# A nanobody against a Janthinobacter­ium pilus biosynthesis protein

The target is the toxin co-regulated pilus biosynthesis protein Q C-terminal domain-containing protein from Janthinobacterium sp. PC23-8, possibly just one domain of it: MPVSFNLEEDARFETSLESLHKSQAVKVINTLQQIQQAAFLWDDFARNFKWQALSITGSDTYPGANALYGFQIVIDDIGTQMEVIGYTYNEQVIVCSIARPA

The starting binder is a 119-residue nanobody: QVQLVESGGGLVQAGGSLRLSCAASGSIVSVYMSGWYRQAPGKQRELVAAILRSGSTFYADSVKGRFTISRDNAKNTVYLQMNSLKPGDTAVYYCNLFVASSRSGNTYWGQGTQVTVSS

Here is the predicted structure of the unmutated complex.
């Protein structure tokens, strides 16, 4: 199955977007949709975007998630990177928040 | 199941205005984010405008100050007011909804509406 995105129901992703500069938030939304449009297979997605497990467990932050993962995206013209944090559920990435890379 | 129907596209002279509508029907629980995207021939689909559940709005730099996204929750309809149109705005415009439900949501797309801006 190609990679696809959904959003965590709580407000953390919304709050993350609202904390960014408006142009950066647009880049986040557009980038997620473009990745989905490209229909990456999981191995290609993981390689191209470095989809990696985080040290934080999902049970501490998002009950029902086994583990949290992250991948990095560029959010502006000067190359600022942010980490998209999420977990897998029903063969989708459930996006939880956006944070500074570790 | 949610169905989206875009309307309001067409041919317009540069400098003109159009208002797009995206009417949602079906089993709508909660809309997390609504957006308008556009795709010109040979280009990637790009975000034009988004509006979050909170009411916060976001616009692509190329349309900021000219386009306005809004919604009417009672009618389950999202609008894009497009003013000061330029030939570079020519594209198929798609609406998109993210519907949240219990850690699992669905995304829905309309079939698109053509906007053509002539010089």
């Amino acid at each position: 199955m190609p990679v696809s995105f959904n959003l965590e129901e709580d407000a953390r992703f919304e709050t993350s977007l609202e904390s960014l500069h408006k142009s950066q938030a647009v880049k986040v939304i557009n980038t997620l949709q473009q990745i989905q449009q490209a229909a990456f297979l999981w191995d290609d997605f993981a390689r191209n975007f470095k989809w990696q497990a985080l040290s934080i467990t999902g049970s501490d932050t998002y009950p029902g998630a086994n583990a949290l993962y992250g991948f990095q995206i560029v959010i502006d013209d000067i190359g600022t990177q942010m980490e998209v944090i999420g977990y897998t559920y029903n063969e989708q990435v459930i996006v939880c928040s956006i944070a500074r890379p570790a | 199941q949610v169905q989206l129907v875009e309307s309001g596209g067409g041919l317009v002279q540069a400098g003109g205005s159009l208002r797009l509508s995206c009417a949602a029907s079906g089993s709508i629980v909660s809309v997390y984010m609504s957006g308008w995207y556009r795709q010109a021939p040979g280009k990637q689909r790009e975000l034009v405008a988004a509006i979050l559940r909170s009411g916060s709005t976001f616009y692509a730099d190329s349309v900021k100050g000219r386009f306005t996204i809004s919604r009417d929750n009672a009618k389950n309809t999202v609008y894009l007011q497009m003013n000061s149109l330029k030939p570079g705005d020519t594209a198929v415009y798609y609406c998109n909804l993210f519907v949240a439900s219990s850690r699992s949501g669905n995304t829905y797309w309309g079939q698109g509406t053509q906007v053509t801006v002539s010089s």

Numbering runs sequentially along each chain, without an antibody scheme. All structures are computed models, and the binding outcomes are predictions drawn from them.

The site is largely helical. The binder's CDR2 meets the target's acidic E14 and E18 and nearby L17, K22 and A25, while framework residues cover target V26, I29, N30 and Q33. CDR1 and CDR3 reach a target loop carrying L7, E8 and E9, near strands bearing Y87 and Y89.

## 1. Positions 32, 54 and 58

The first variant changes Y to R at position 32, S to T at 54 and F to W at 58. The tyrosine contacts target L7, D10 and E14, the serine E14 and E18, and the phenylalanine L17, K22 and A25.

The predicted effect is negative, so the starting design remains the current lead. Binder R32 forms a salt bridge with target E14 and W58 packs more broadly, but binder L52 loses target L17. No single mutation can be blamed.

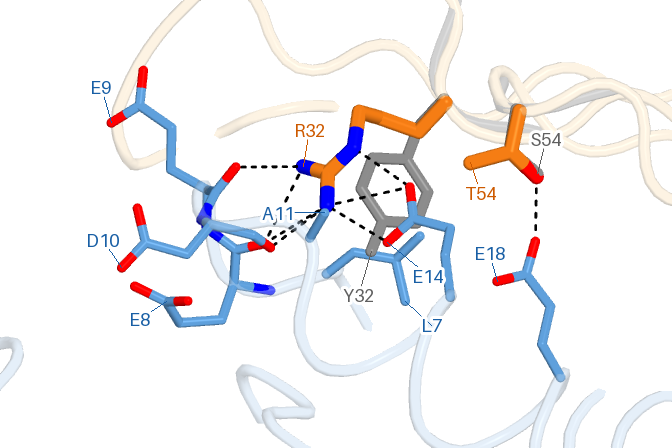
Positions 32 (Y to R) and 54 (S to T), old side chains gray and new orange, with target L7, E9, E14 and E18 in blue. Only one of the repeated predictions is pictured each time, with dashes for its possible hydrogen bonds; only those that persist from model to model count as bonds in the text.

## 2. Position 102

Next is S to R at position 102, where serine only grazes target E9.

The predicted effect is positive, and this becomes the current lead. Arginine lies against target Y87 and Y89, hydrogen-bonding to Y87 and the P63 backbone. Its length probably reaches a surface that serine cannot.

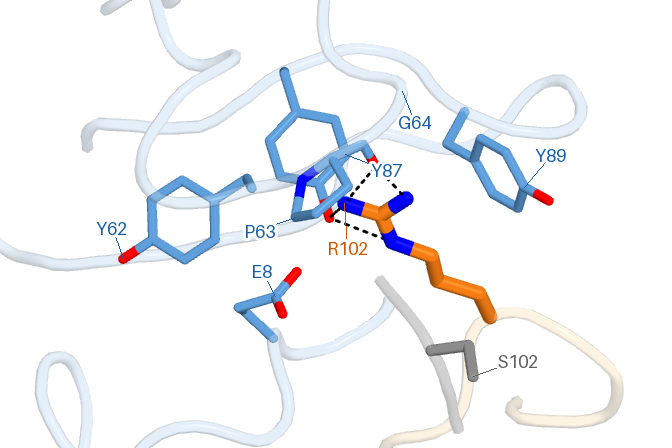
S to R at 102 near target P63, Y87 and Y89, with the old binder laid onto the new pose.

## 3. Position 101

This variant changes S to D at position 101, which brushes target N6, L7 and E9.

Here the predicted effect is negative. Aspartate finds no lasting contact, perhaps because the acidic loop repels it.

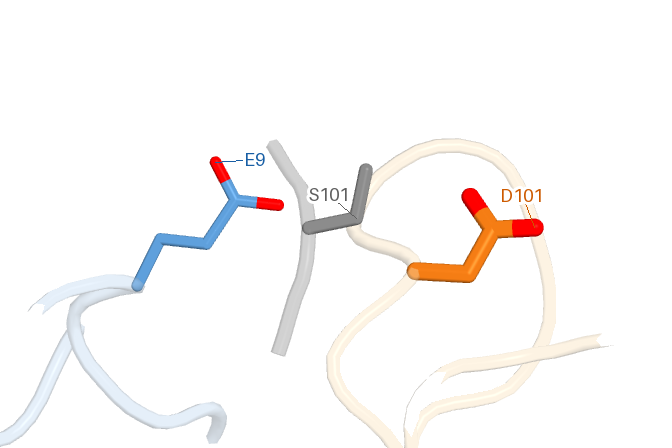
S to D at 101 beside target E9.

## 4. Positions 32, 56 and 59

The mutations are Y to W at position 32, S to A at 56 and Y to F at 59. Binder Y32 rests on target L7, F13 and E14 and bonds to the D10 and E14 backbone. The serine hydrogen-bonds to target E18, and binder Y59 skims target V26.

Together they have a negative predicted effect. Tryptophan and alanine still pack, but the hydrogen bonds at both positions vanish, a plausible cost. Binder L52 also loses target L17.

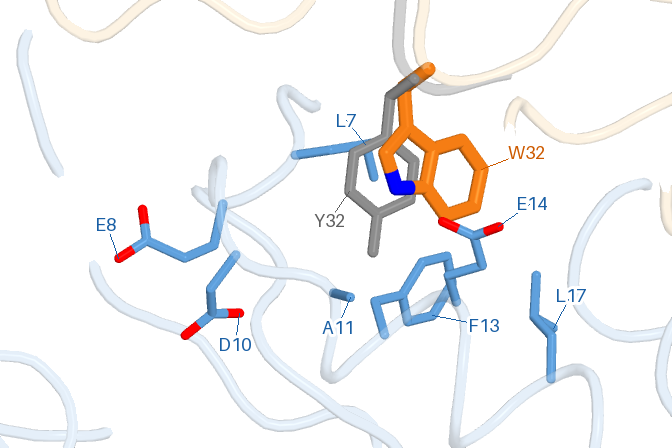
Y to W at 32 among target L7, F13, E14 and L17.

## 5. Position 98

F to R at position 98 replaces a ring resting on target L7.

The predicted effect is negative. Arginine hydrogen-bonds to target Q33 but leaves L7, apparently a poor trade in this setting.

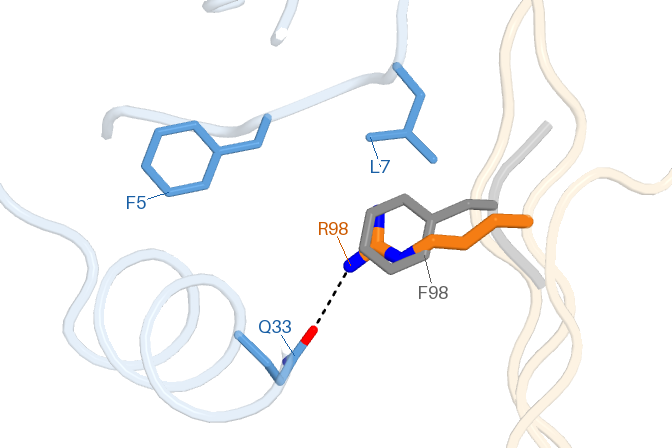
F to R at 98 with target F5, L7 and Q33.

## 6. Positions 32, 54 and 57

This variant combines Y to A at position 32, S to E at 54 and T to D at 57. The tyrosine contacts target L7, D10, F13 and E14, the serine bonds to E14 and E18, and the threonine's backbone bonds to K22.

The result is a negative predicted effect. The pose shifts, and although aspartate pairs with target K22, alanine hardly reaches L7 and glutamate has no stable partner. The losses seem to outweigh the new salt bridge.

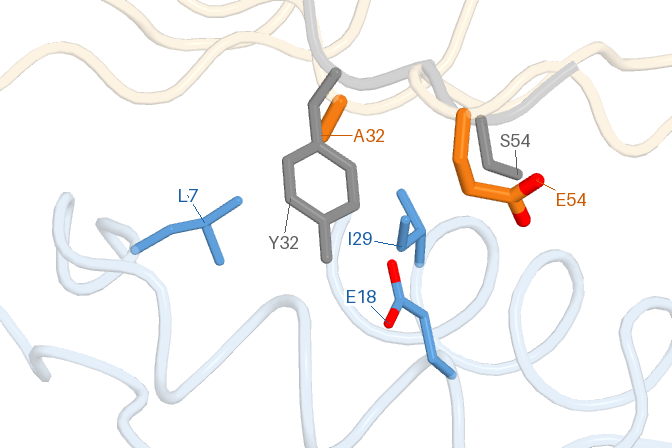
Y to A at 32 and S to E at 54 with target L7, E18 and I29, the old binder laid onto the new pose.

## 7. Position 54

S to D at position 54 alters only the serine bonded to target E14 and E18.

Its predicted effect is negative. Aspartate holds no contact, the binder moves, and its Y32 loses hydrogen bonds to the target backbone. Repulsion from the two glutamates is the likely cause.

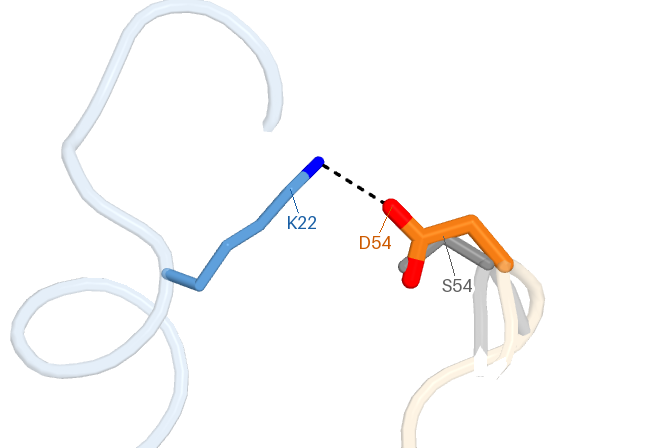
S to D at 54 with target K22, the old binder laid onto the new pose.

## 8. Position 56

S to E at position 56 replaces a serine that touches and hydrogen-bonds to target E18.

The predicted effect is again negative. In a shifted pose, glutamate lies against target K22 instead, suggesting that E18 repels a like charge.

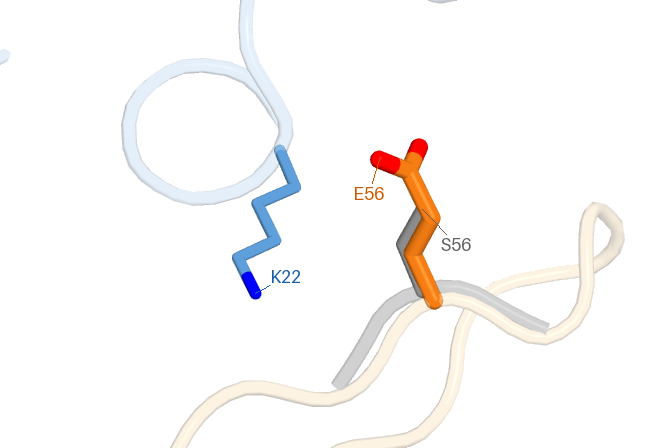
S to E at 56 with target K22, the old binder laid onto the new pose.

## 9. Positions 31, 98 and 103

Here V to T at position 31 joins F to R at 98 and R to D at 103. In the current lead only the phenylalanine has a steady contact, with target L7.

The predicted effect is positive, and all three join binder R102 in the current lead. The pose shifts, letting R98 pack against target L7, form a salt bridge with E8, and hydrogen-bond to Q33 and the F5 backbone. Binder T31 has no steady partner, and D103 grazes target Q92. Binder R102 now pairs with target E9, while binder Y32 gives up earlier contacts.

Since arginine at 98 was unfavorable alone, its fit probably depends on one or both accompanying mutations.

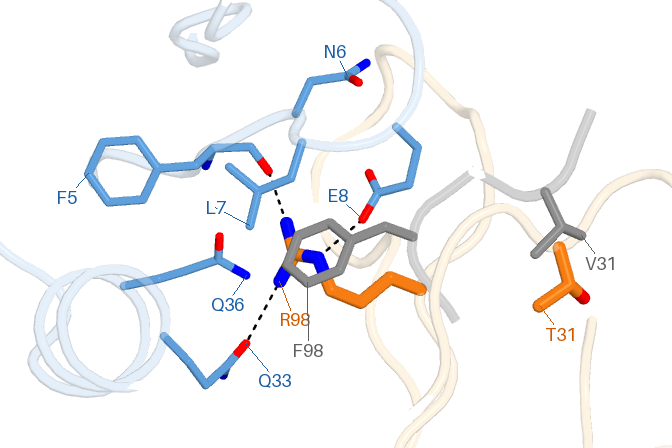
F to R at 98 and V to T at 31, with target F5, L7, E8 and Q33.

## 10. Position 102

R to Y at position 102 replaces the arginine that pairs with target E9 and rests on Y89 and I94.

This has a negative predicted effect. Tyrosine keeps that packing and hydrogen-bonds to target E9 and Y62, so the missing charge is the likely reason.

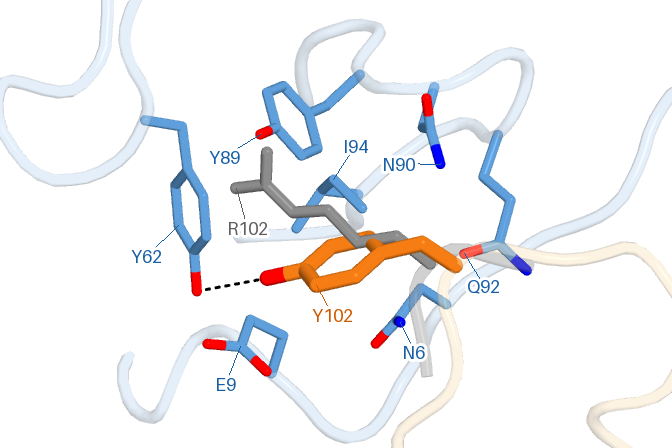
R to Y at 102 among target E9, Y62, Y89 and I94.

## 11. Positions 56, 98 and 102

S to R at position 56 comes with R to F at 98 and R to S at 102. The serine bonds to target E18, and the arginines form salt bridges with target E8 and E9.

The predicted effect is strongly negative, and the binder cannot be placed reliably. Removing both salt bridges may explain this, though position 56 could contribute.

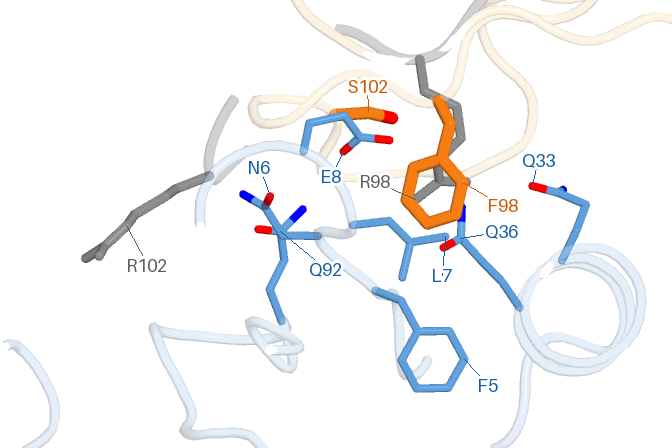
R to F at 98 and R to S at 102, laid onto the earlier pose near target L7, E8 and Q33.

## 12. Positions 53, 58 and 102

The mutations are R to W at position 53, F to W at 58 and R to M at 102. Binder R53 skims target E8 and E14, F58 covers target L17, E18, K22 and A25, and R102 engages target E9, Y89 and I94.

A large negative predicted effect follows, with no dependable pose. Added bulk in CDR2 and lost positive charge are both plausible causes.

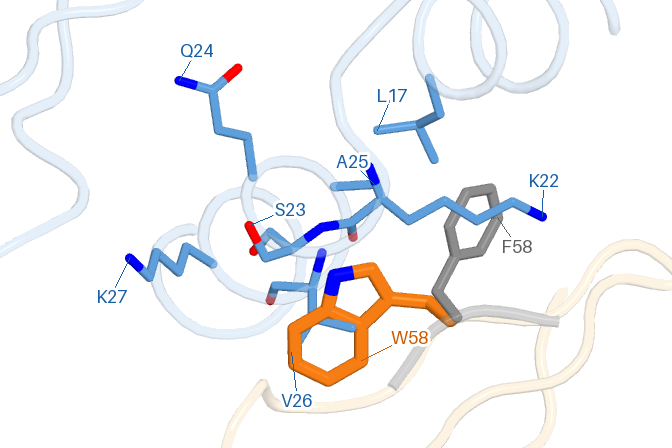
F to W at 58, laid onto the earlier pose near target L17, K22 and A25.

## 13. Position 33

M to F at position 33 changes a side chain packed against target L7 and I29.

The predicted effect is sharply negative, and no trustworthy pose emerges. A rigid ring may not fit where flexible methionine does.

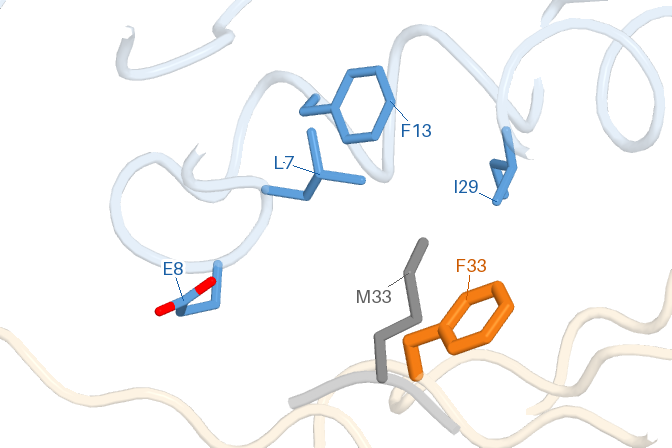
M to F at 33 with target L7, F13 and I29.

## 14. Position 56

S to N at position 56 swaps the hydroxyl bonded to target E18 for an amide.

The predicted effect is essentially neutral, and the current lead keeps serine. Asparagine preserves the bond, suggesting that either small neutral donor serves.

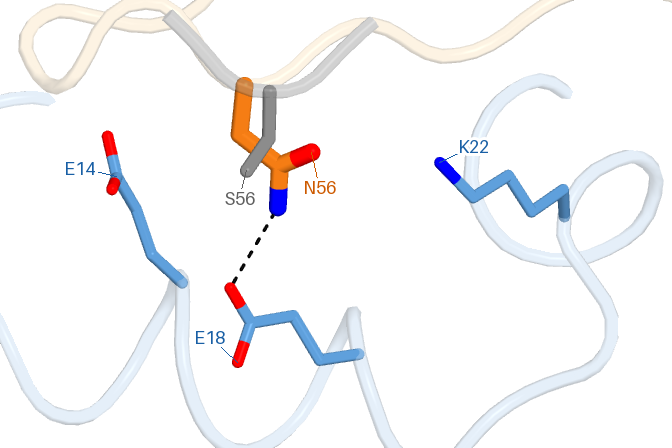
S to N at 56 near target E14, E18 and K22.

## 15. Positions 53, 104 and 106

This variant changes R to S at position 53, S to T at 104 and N to L at 106. All touch lightly: arginine at target E8 and E14, serine at M1, and asparagine at F5, N6, E8, Q36 and Q92.

The predicted effect is strongly negative. The new residues make little or no contact, and binder M33, R98 and T107 lose target L7, Q33 and Q36, respectively. The mutated residues' own contacts do not explain so large a change.

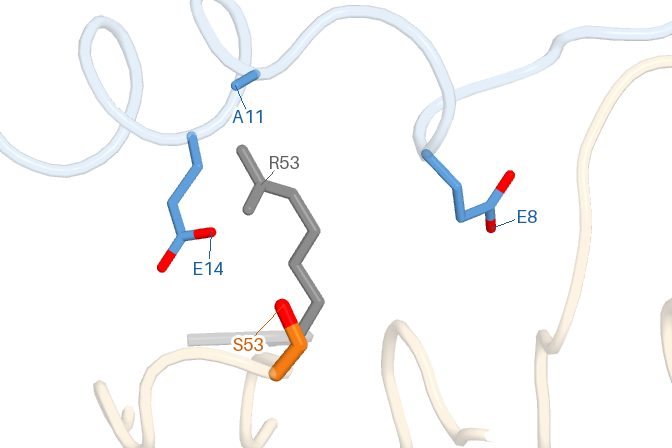
R to S at 53 with target E8, A11 and E14.

## 16. Positions 33, 58 and 101

M to P at position 33 accompanies F to L at 58 and S to N at 101. Methionine contacts target L7 and I29, phenylalanine covers L17, E18, K22 and A25, and the serine's backbone bonds to N6 and Q92.

Their predicted effect is negative. Proline loses contact, leucine keeps only target K22 and A25, and asparagine merely brushes E9. Any of these losses could matter.

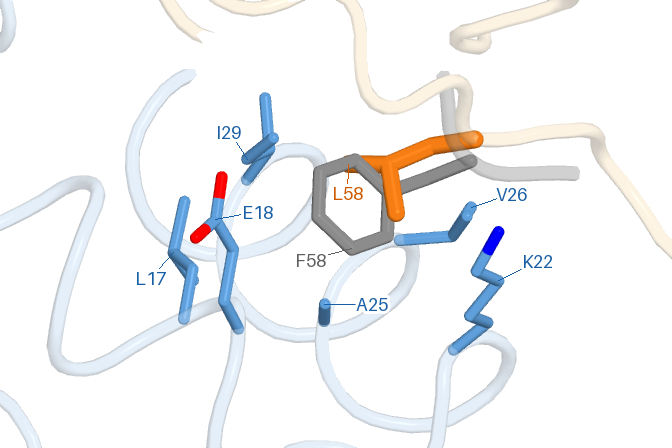
F to L at 58 with target L17, E18, K22 and A25.

## What this target wants

The best design is variant 9, carrying T31, R98, R102 and D103: QVQLVESGGGLVQAGGSLRLSCAASGSIVSTYMSGWYRQAPGKQRELVAAILRSGSTFYADSVKGRFTISRDNAKNTVYLQMNSLKPGDTAVYYCNLRVASRDSGNTYWGQGTQVTVSS

Its predicted improvement over the start is large, and the modeled interface is moderately confident.

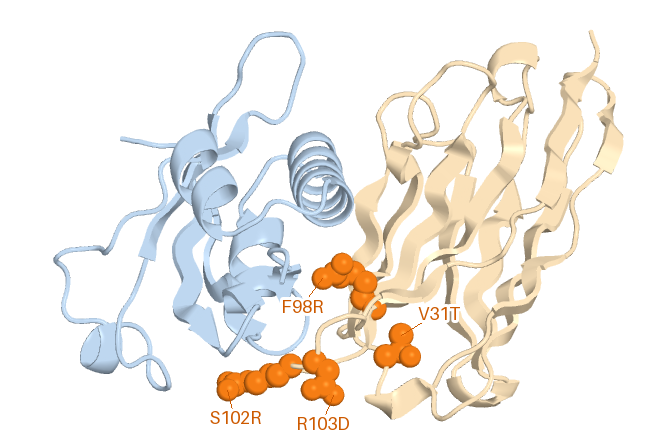
The final complex, target pale blue and binder pale orange, with side chains that differ from the start as orange spheres.

The predictions favor arginines at binder positions 98 and 102, pairing with target E8 and E9 while packing on neighboring residues, though R98 is favored only in the variant that also carries T31 and D103. Facing target E14 and E18, they favor small neutral hydrogen-bond donors: serine at 54, and serine or asparagine at 56.

Modeled packing rests on the binder's flexible M33 and aromatic F58, supported by Y37, L47, L52 and W109, which were never varied. The predictions argue against acidic residues at binder positions 54, 56 and 101, and against phenylalanine at 33. Replacing binder Y32, R53 or F58 also looks risky, although that evidence comes only from combined mutations.